# Refining a Nanobody Against a FeoA-Like Protein

The target was a ferrous iron transporter FeoA-like domain-containing protein from Chloroflexota. Its site combined several loops with short stretches of strand.

Target sequence: MKQESTSPSNTLPLSLTPQGETVLIEQIRGGKKMRQRLMDLGLNQGARIRIIKNEMPGPLIIAVKKDGRLALGRGMSQKIMVTLVREDNPSGEK

Starting nanobody: DVQLQASGGGSVQAGGSLRLSCVASQNISDMATVGWYRQVPGSQRERVALIYQTLITYAGSVEGRFTISRDNAKNSIYLQMNNLKPEDSAVYYCRAFRGRSYWGQGTQVTVSS

Predicted structure:
């Protein structure tokens, strides 16, 4: 029996991702203009981002790249699908 | 305003099991995400498990051993922890998210070899 790839691969909307989490962008569910604008901000598929503040009311605050922080509107952030990453602190292997 | 009460921690030998419970003061079905986190002194709080709708995700170190669940009728979130290891020793916190995060007060889990 073949295994099939399915939609429910550990993804959730960025807008609903709790503060403090680190995620990878899996998909952007917007039109071409929105996808291009997000890519210009470094928010492309595979990008690693961290949620700095996610508290209503107010925009979603995220960290991208080294020191880039962005404020995203809720409409845009609900169209960005992410996976939660495991954050292992290096503890000195051995 | 949502209040969470975590319980079910304790001491157990390696290989044992514990079941954590978290009771919410409001209807849990309205929460966008719910989850369990843990913290060892001197380290950052790390995600153990999270539920978003029907999607469930686990930290790699606990997958296959831990099971998160929720019971909306009882306003409760559970973490069944099997085959416990000493490295699972930590304070465990439940979290519910709806517009902001709400945290339980924590329950200590201690696993001895």
């Amino acid at each position: 029996m073949k295994q099939e790839s399915t939609s429910p691969s550990n993804t959730l909307p960025l807008s609903l991702t709790p503060q403090g989490e680190t995620v990878l962008i899996e998909q952007i569910r917007g039109g071409k203009k929105m996808r291009q604008r997000l890519m210009d901000l470094g928010l492309n598929q595979g990008a690693r981002i961290r949620i700095i503040k996610n508290e209503m009311p107010g925009p979603l605050i995220i960290a991208v790249k080294k020191d880039g922080r962005l404020a995203l509107g809720r409409g845009m952030s609900q169209k960005i699908m992410v996976t939660l990453v495991r954050e292992d602190n290096p503890s000195g292997e051995k | 305003d949502v209040q969470l009460q975590a319980s079910g921690g304790g001491s157990v030998q390696a290989g044992g099991s514990l079941r954590l419970s978290c009771v919410a003061s409001q209807n849990i079905s309205d929460m966008a995400t719910v989850g369990w986190y843990r913290q060892v002194p001197g380290s950052q709080r790390e995600r153990v498990a999270l539920i978003y709708q029907t999607l469930i995700t686990y930290a790699g170190s606990v997958e296959g051993r831990f099971t998160i669940s929720r019971d909306n009728a009882k306003n409760s979130i559970y973490l069944q922890m099997n085959n416990l290891k000493p490295e699972d020793s930590a304070v465990y916190y439940c979290r519910a998210f709806r517009g902001r995060s709400y945290w339980g007060q924590g329950t200590q889990v201690t696993v001895s070899s």

All structures and binding effects here were computed and would need checking by experiment. Numbering is sequential along each chain.

Each design edited the nanobody and was compared with the reference, the best design up to that point.

## 1. Ile56Val + Arg95Tyr + Gly99Ala

In CDR3, Arg95 rested on target Pro18 and hydrogen-bonded to the Gln19 backbone, while Gly99 shared a backbone hydrogen bond with target Met56. Ile56 had no steady contact. Consider these edits together, which tended to worsen predicted binding. No reliable pose emerged, and no single edit could be blamed.

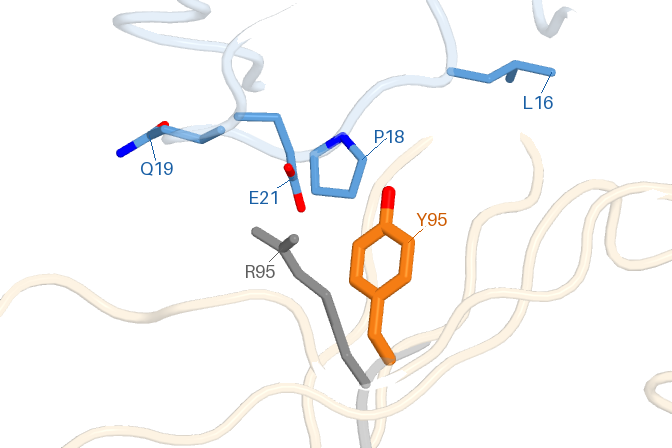
Arg95Tyr near target Pro18 and Gln19, with the old side chain gray, the new one orange and target residues blue. These views use one predicted model apiece and draw its polar contacts as dashes; only those that persist from model to model count as bonds in the text.

## 2. Thr33Ile + Leu50Phe + Arg95Leu

Thr33 in CDR1 grazed target Leu12, Leu16 and Pro18; Leu50 in CDR2 touched target Pro18 and Leu84; Arg95 bonded to target Gln19. According to the prediction, these edits made the binder worse at holding the target. Ile33 settled against target Leu16 and Phe50 reached Leu12, but Leu95 kept only Pro18. The lost hydrogen bond may have outweighed the added packing.

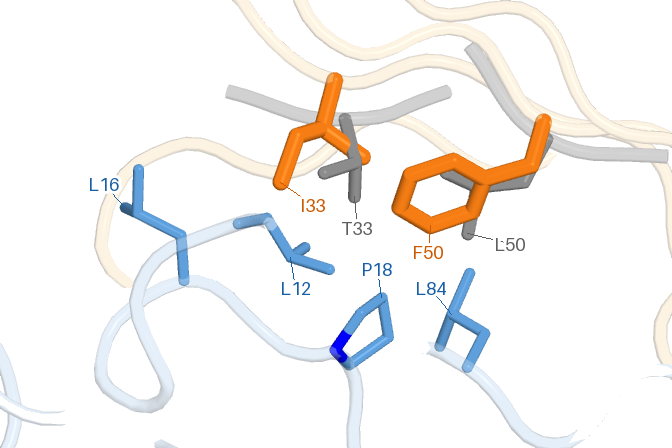
Leu50Phe and Thr33Ile near target Leu12, Leu16, Pro18 and Leu84.

## 3. Phe97Arg

Phe97 in CDR3 lay against target Leu16, Pro18 and Asn54. The Phe97Arg variant's predicted grip was far looser than before. It could not be placed reliably, perhaps because a flexible, charged side chain suited this largely nonpolar patch poorly.

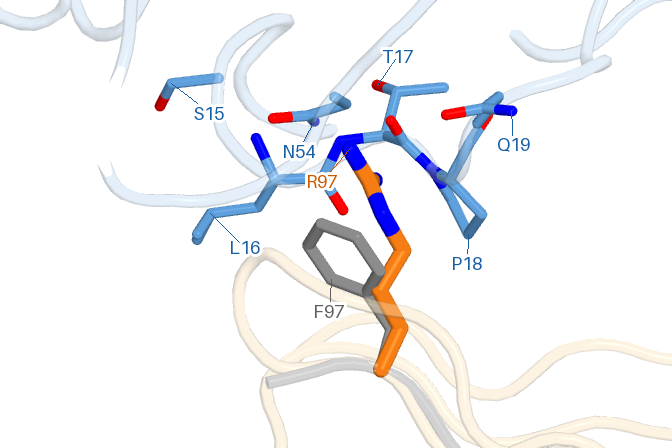
Phe97Arg, overlaid on the earlier pose, near target Leu16, Pro18 and Asn54.

## 4. Leu55Ile

Leu55 in CDR2 touched target Asn10 and Thr11. Per the model, Leu55Ile probably lowered affinity. Ile55 retained only Asn10, suggesting that branching closer to the backbone fitted this loop less well.

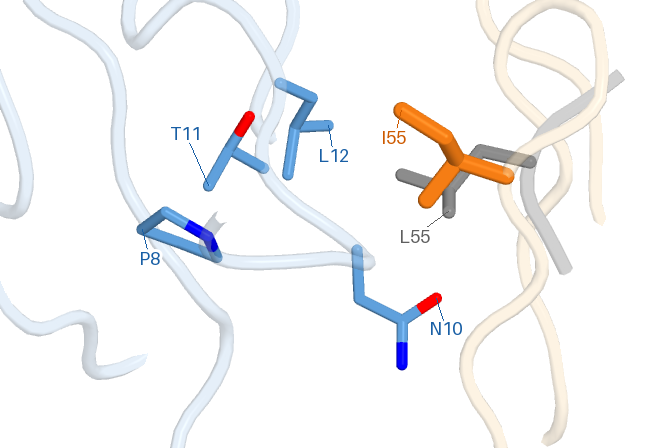
Leu55Ile beside target Asn10 and Thr11.

## 5. Ala59Val

Ala59 in CDR2 had no steady target contact. With Ala59Val introduced, the computed verdict for binding was improvement, and this became the reference. Val59 met target Arg86, Glu87 and Asp88, while binder Glu46, Gly60 and Ser61 gained hydrogen bonds to target Asn89, Arg86 and Asp88, respectively. The larger side chain may have helped settle the target's tail against the framework.

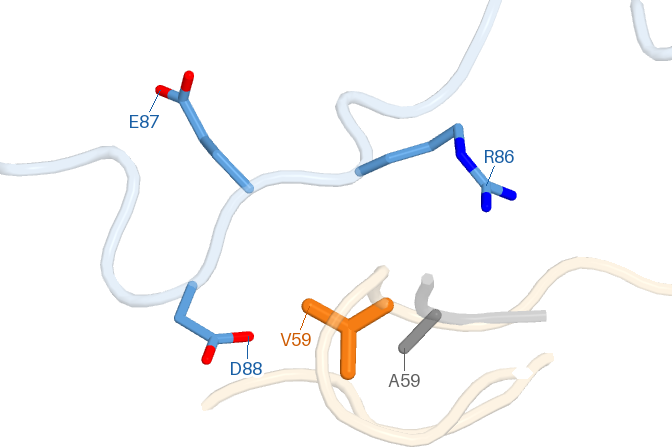
Ala59Val beside target Arg86, Glu87 and Asp88.

## 6. Phe97His

Phe97 still covered target Leu16, Pro18 and Asn54. Consider Phe97His, which tended to weaken modelled binding. His97 kept Pro18 and Asn54 but lost Leu16, plausibly because its smaller, more polar ring offered less hydrophobic surface.

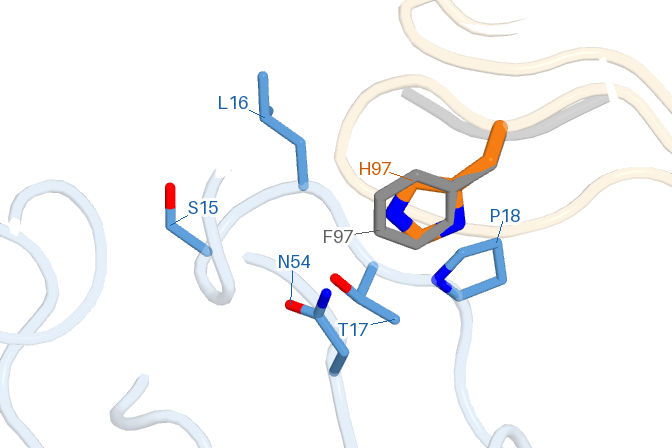
Phe97His near target Leu16, Pro18 and Asn54.

## 7. Leu55Tyr + Phe97His

Leu55 now touched only target Asn10, while Phe97 covered its usual patch. According to the prediction, the pair made the binder better at holding the target, and both edits were carried forward. Tyr55 spanned target Asn10, Thr11, Leu12, Thr83 and Leu84 and hydrogen-bonded to the Leu84 backbone. His97 again missed target Leu16. Since Phe97His alone had hurt, the gain pointed to tyrosine, whose ring and hydroxyl apparently bridged loop and strand.

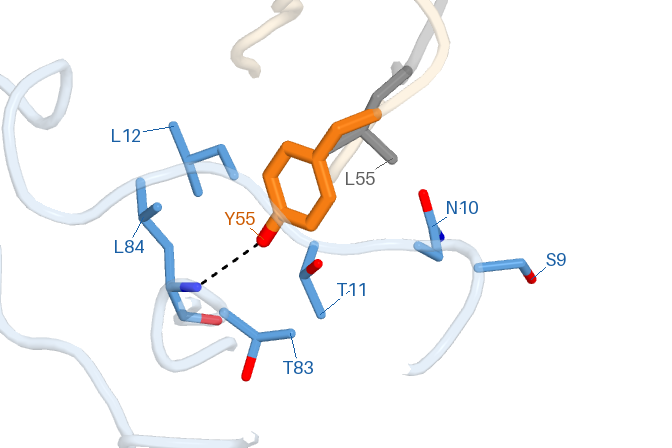
Leu55Tyr near target Asn10, Leu12, Thr83 and Leu84.

## 8. Met31Phe + Tyr52Arg + Arg95Gly

Met31 in CDR1 skimmed target Leu16, Tyr52 in CDR2 covered target Leu12, Pro13 and Leu16, and Arg95 held target Pro18 and Gln19. This variant's computed grip was far looser than before. No dependable pose remained, possibly because two interface side chains had changed at once.

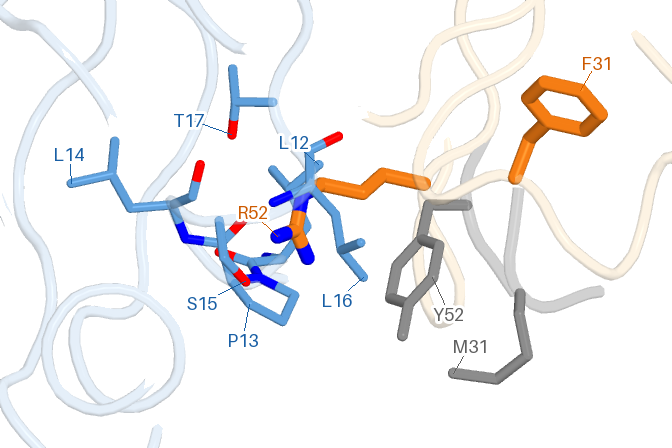
Tyr52Arg and Met31Phe, overlaid on the earlier pose, near target Leu12, Pro13 and Leu16.

## 9. Tyr58Glu + Arg98Ile + Gly99Gln

Tyr58 in CDR2 brushed target Arg86, Arg98 in CDR3 had no steady partner, and Gly99 bonded to the target's Met56 backbone. Per the model, these edits probably boosted affinity, and all three joined the reference.

The Glu58 backbone hydrogen-bonded to target Arg86, and Gln99 kept its backbone bond while adding packing against target Met56. Ile98 grazed target Leu16, which binder His97 now contacted. An acid near arginine and a longer side chain beside methionine could both have helped, but neither edit was tested alone.

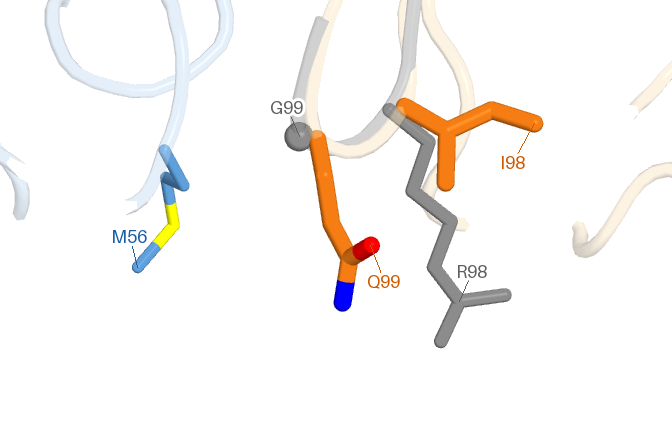
Gly99Gln and Arg98Ile with target Met56.

## 10. Met31Phe + Leu50Gly + Tyr55Leu

Met31 skimmed target Leu16, Leu50 touched target Pro18 and Leu84, and Tyr55 bridged target Asn10 and Leu84. With these edits introduced, the predicted verdict was severe impairment. No convincing pose formed. Removing one hydrophobic side chain and shrinking another probably left too little packing around Leu84.

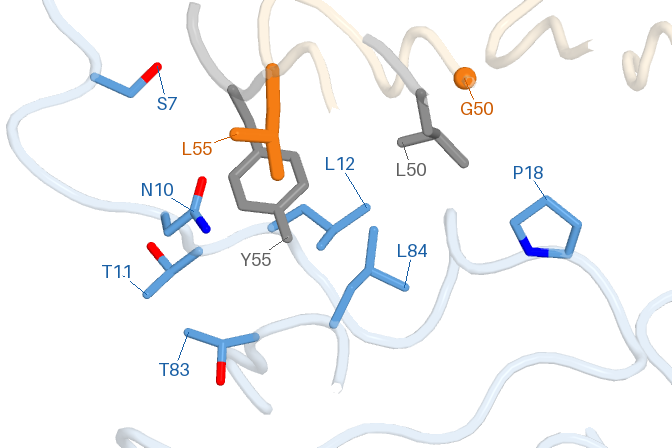
Tyr55Leu and Leu50Gly near target Asn10, Pro18 and Leu84.

## 11. Arg95Gly

Arg95 lay along target Pro18 and bonded to the Gln19 backbone. Consider Arg95Gly alone, which greatly worsened predicted binding. The pose became uncertain. Glycine could supply neither side-chain interaction and may also have loosened CDR3.

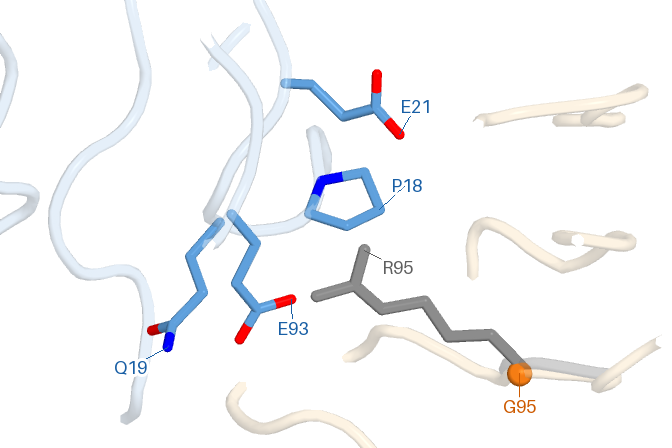
Arg95Gly, overlaid on the earlier pose, near target Pro18 and Gln19.

## 12. Tyr55Ile + Thr57Ser + Ile98Leu

Tyr55 bridged loop and strand, nearby Thr57 touched target Leu84, and Ile98 grazed target Leu16. According to the prediction, these edits made the binder far worse at holding the target. Ile55 reached only target Asn10, Ser57 scarcely met Leu84, and Leu98 still grazed Leu16. Binder residues 58 to 60 also lost contacts with target Arg86 and Asp88, suggesting that reduced CDR2 packing unsettled the neighbouring tail.

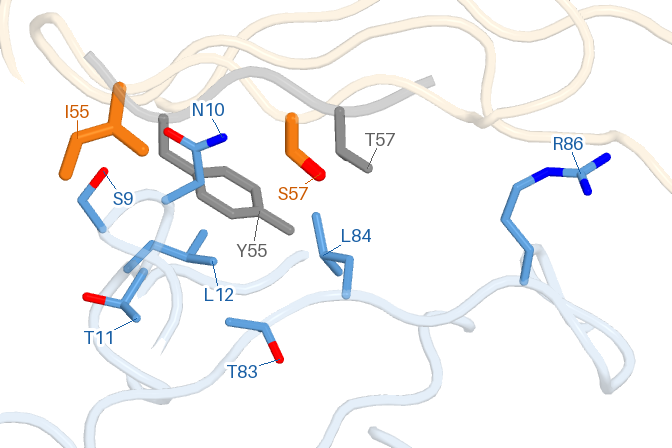
Tyr55Ile and Thr57Ser near target Asn10, Leu84 and Arg86.

## 13. Tyr52Leu

Tyr52 covered target Leu12, Pro13 and Leu16. The Tyr52Leu variant's modelled grip was far looser than before. It found no reliable pose, hinting that hydrophobicity alone could not replace a broad, flat ring.

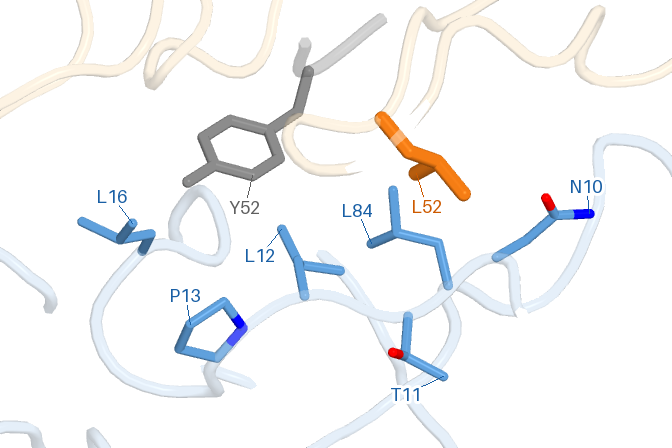
Tyr52Leu near target Leu12, Pro13 and Leu16.

## 14. Tyr52Phe

This edit removed only the hydroxyl from the ring on that same patch. Per the model, Tyr52Phe probably did not alter affinity much, and the reference stayed. Phe52 preserved the contacts with target Leu12, Pro13 and Leu16, suggesting that the ring did the work.

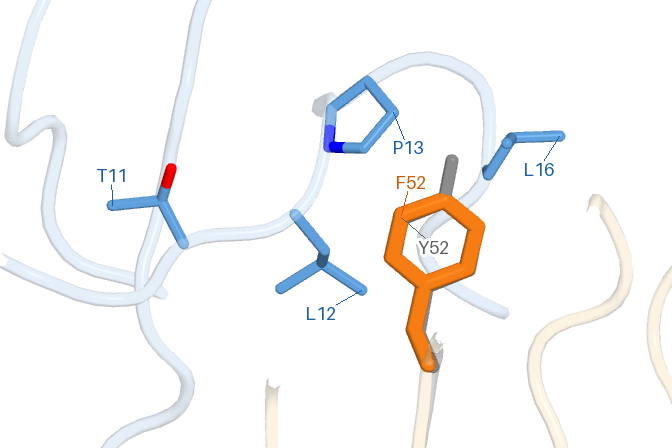
Tyr52Phe beside target Leu12, Pro13 and Leu16.

## 15. Thr33Val

Thr33 by now touched target Pro18 and hydrogen-bonded to the Leu16 backbone. With Thr33Val introduced, the computed verdict was essentially no change, so threonine remained. The similarly shaped Val33 nestled against target Leu12, Leu16 and Pro18, perhaps offsetting the lost bond with nonpolar contact.

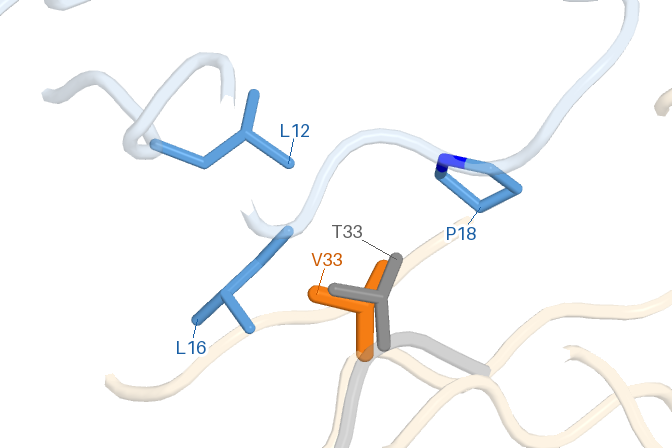
Thr33Val near target Leu12, Leu16 and Pro18.

## 16. Met31Gln + Tyr55Leu + Ser101Ile

Met31 and CDR3's Ser101 lightly touched target Leu16 and Pro18, respectively, while Tyr55 linked target Asn10 and Leu84. Consider this combination, which greatly weakened predicted binding. No trustworthy pose emerged. Losing Tyr55 was a plausible cause, although the other edits could have contributed.

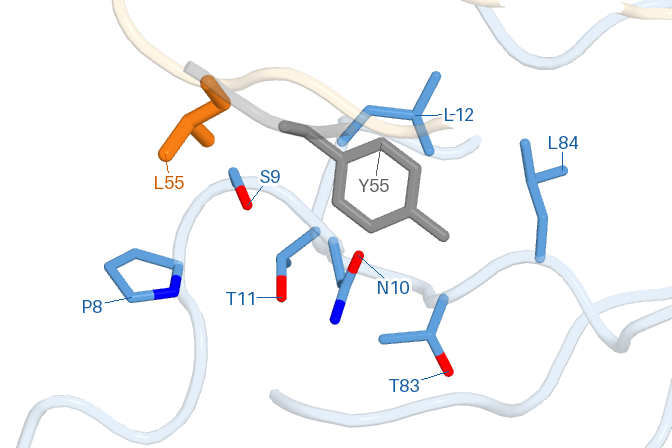
Tyr55Leu near target Asn10, Leu12, Thr83 and Leu84.

## 17. Arg95Met + His97Gln

Arg95 held target Pro18 and Gln19; His97 touched target Leu16 and Pro18 and hydrogen-bonded to Asn54. According to the prediction, the pair made the binder far worse at holding the target. Both replacements kept nonpolar contacts, but the bonds to Gln19 and Asn54 vanished, along with some contacts to target Arg86 and Asp88. Packing alone was apparently insufficient here.

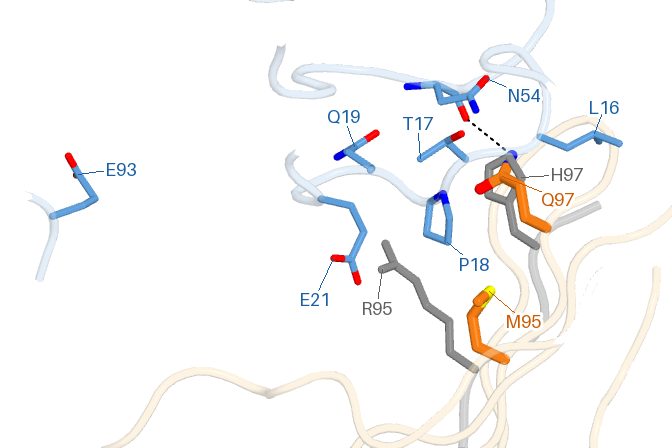
His97Gln and Arg95Met near target Pro18, Gln19 and Asn54.

## What the predictions favored

Design 9 was the best overall, with predicted binding far better than at the start. It carried Leu55Tyr + Tyr58Glu + Ala59Val + Phe97His + Arg98Ile + Gly99Gln.

Final nanobody: DVQLQASGGGSVQAGGSLRLSCVASQNISDMATVGWYRQVPGSQRERVALIYQTYITEVGSVEGRFTISRDNAKNSIYLQMNNLKPEDSAVYYCRAHIQRSYWGQGTQVTVSS

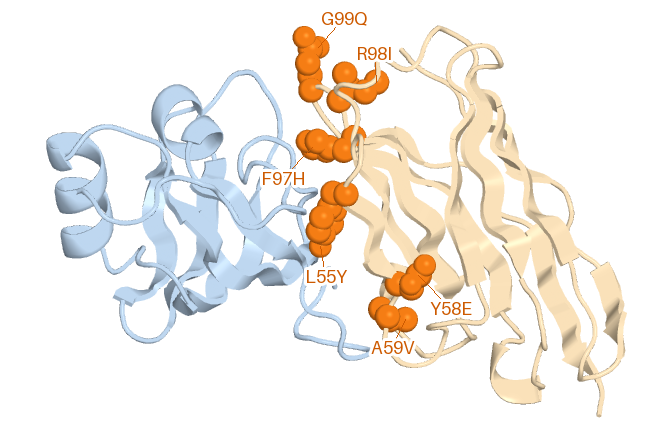
The final complex, with the target pale blue, the binder pale orange and side chains differing from the start as orange spheres.

The predictions favored covering the target's nonpolar Leu12, Pro13, Leu16 and Pro18 with rings: tyrosine or phenylalanine at binder position 52, and another at 97, where phenylalanine beat histidine in the only direct comparison. They also favored side chains that both packed and bonded to the target's backbone, namely Tyr55 at target Leu84 and Arg95 at target Pro18 and Gln19.

Around this core, Val59 helped engage the target's tail, and position 33 accepted threonine or valine. Glu58, Ile98 and Gln99 were supported only as a group, and Leu50 was never edited alone. Binder Tyr37 and Arg47 met target Glu21 through a hydrogen bond and a salt bridge, but went untested.

The predictions argued against leucine at 52, arginine at 97, aliphatic side chains in place of Tyr55, and giving up Arg95.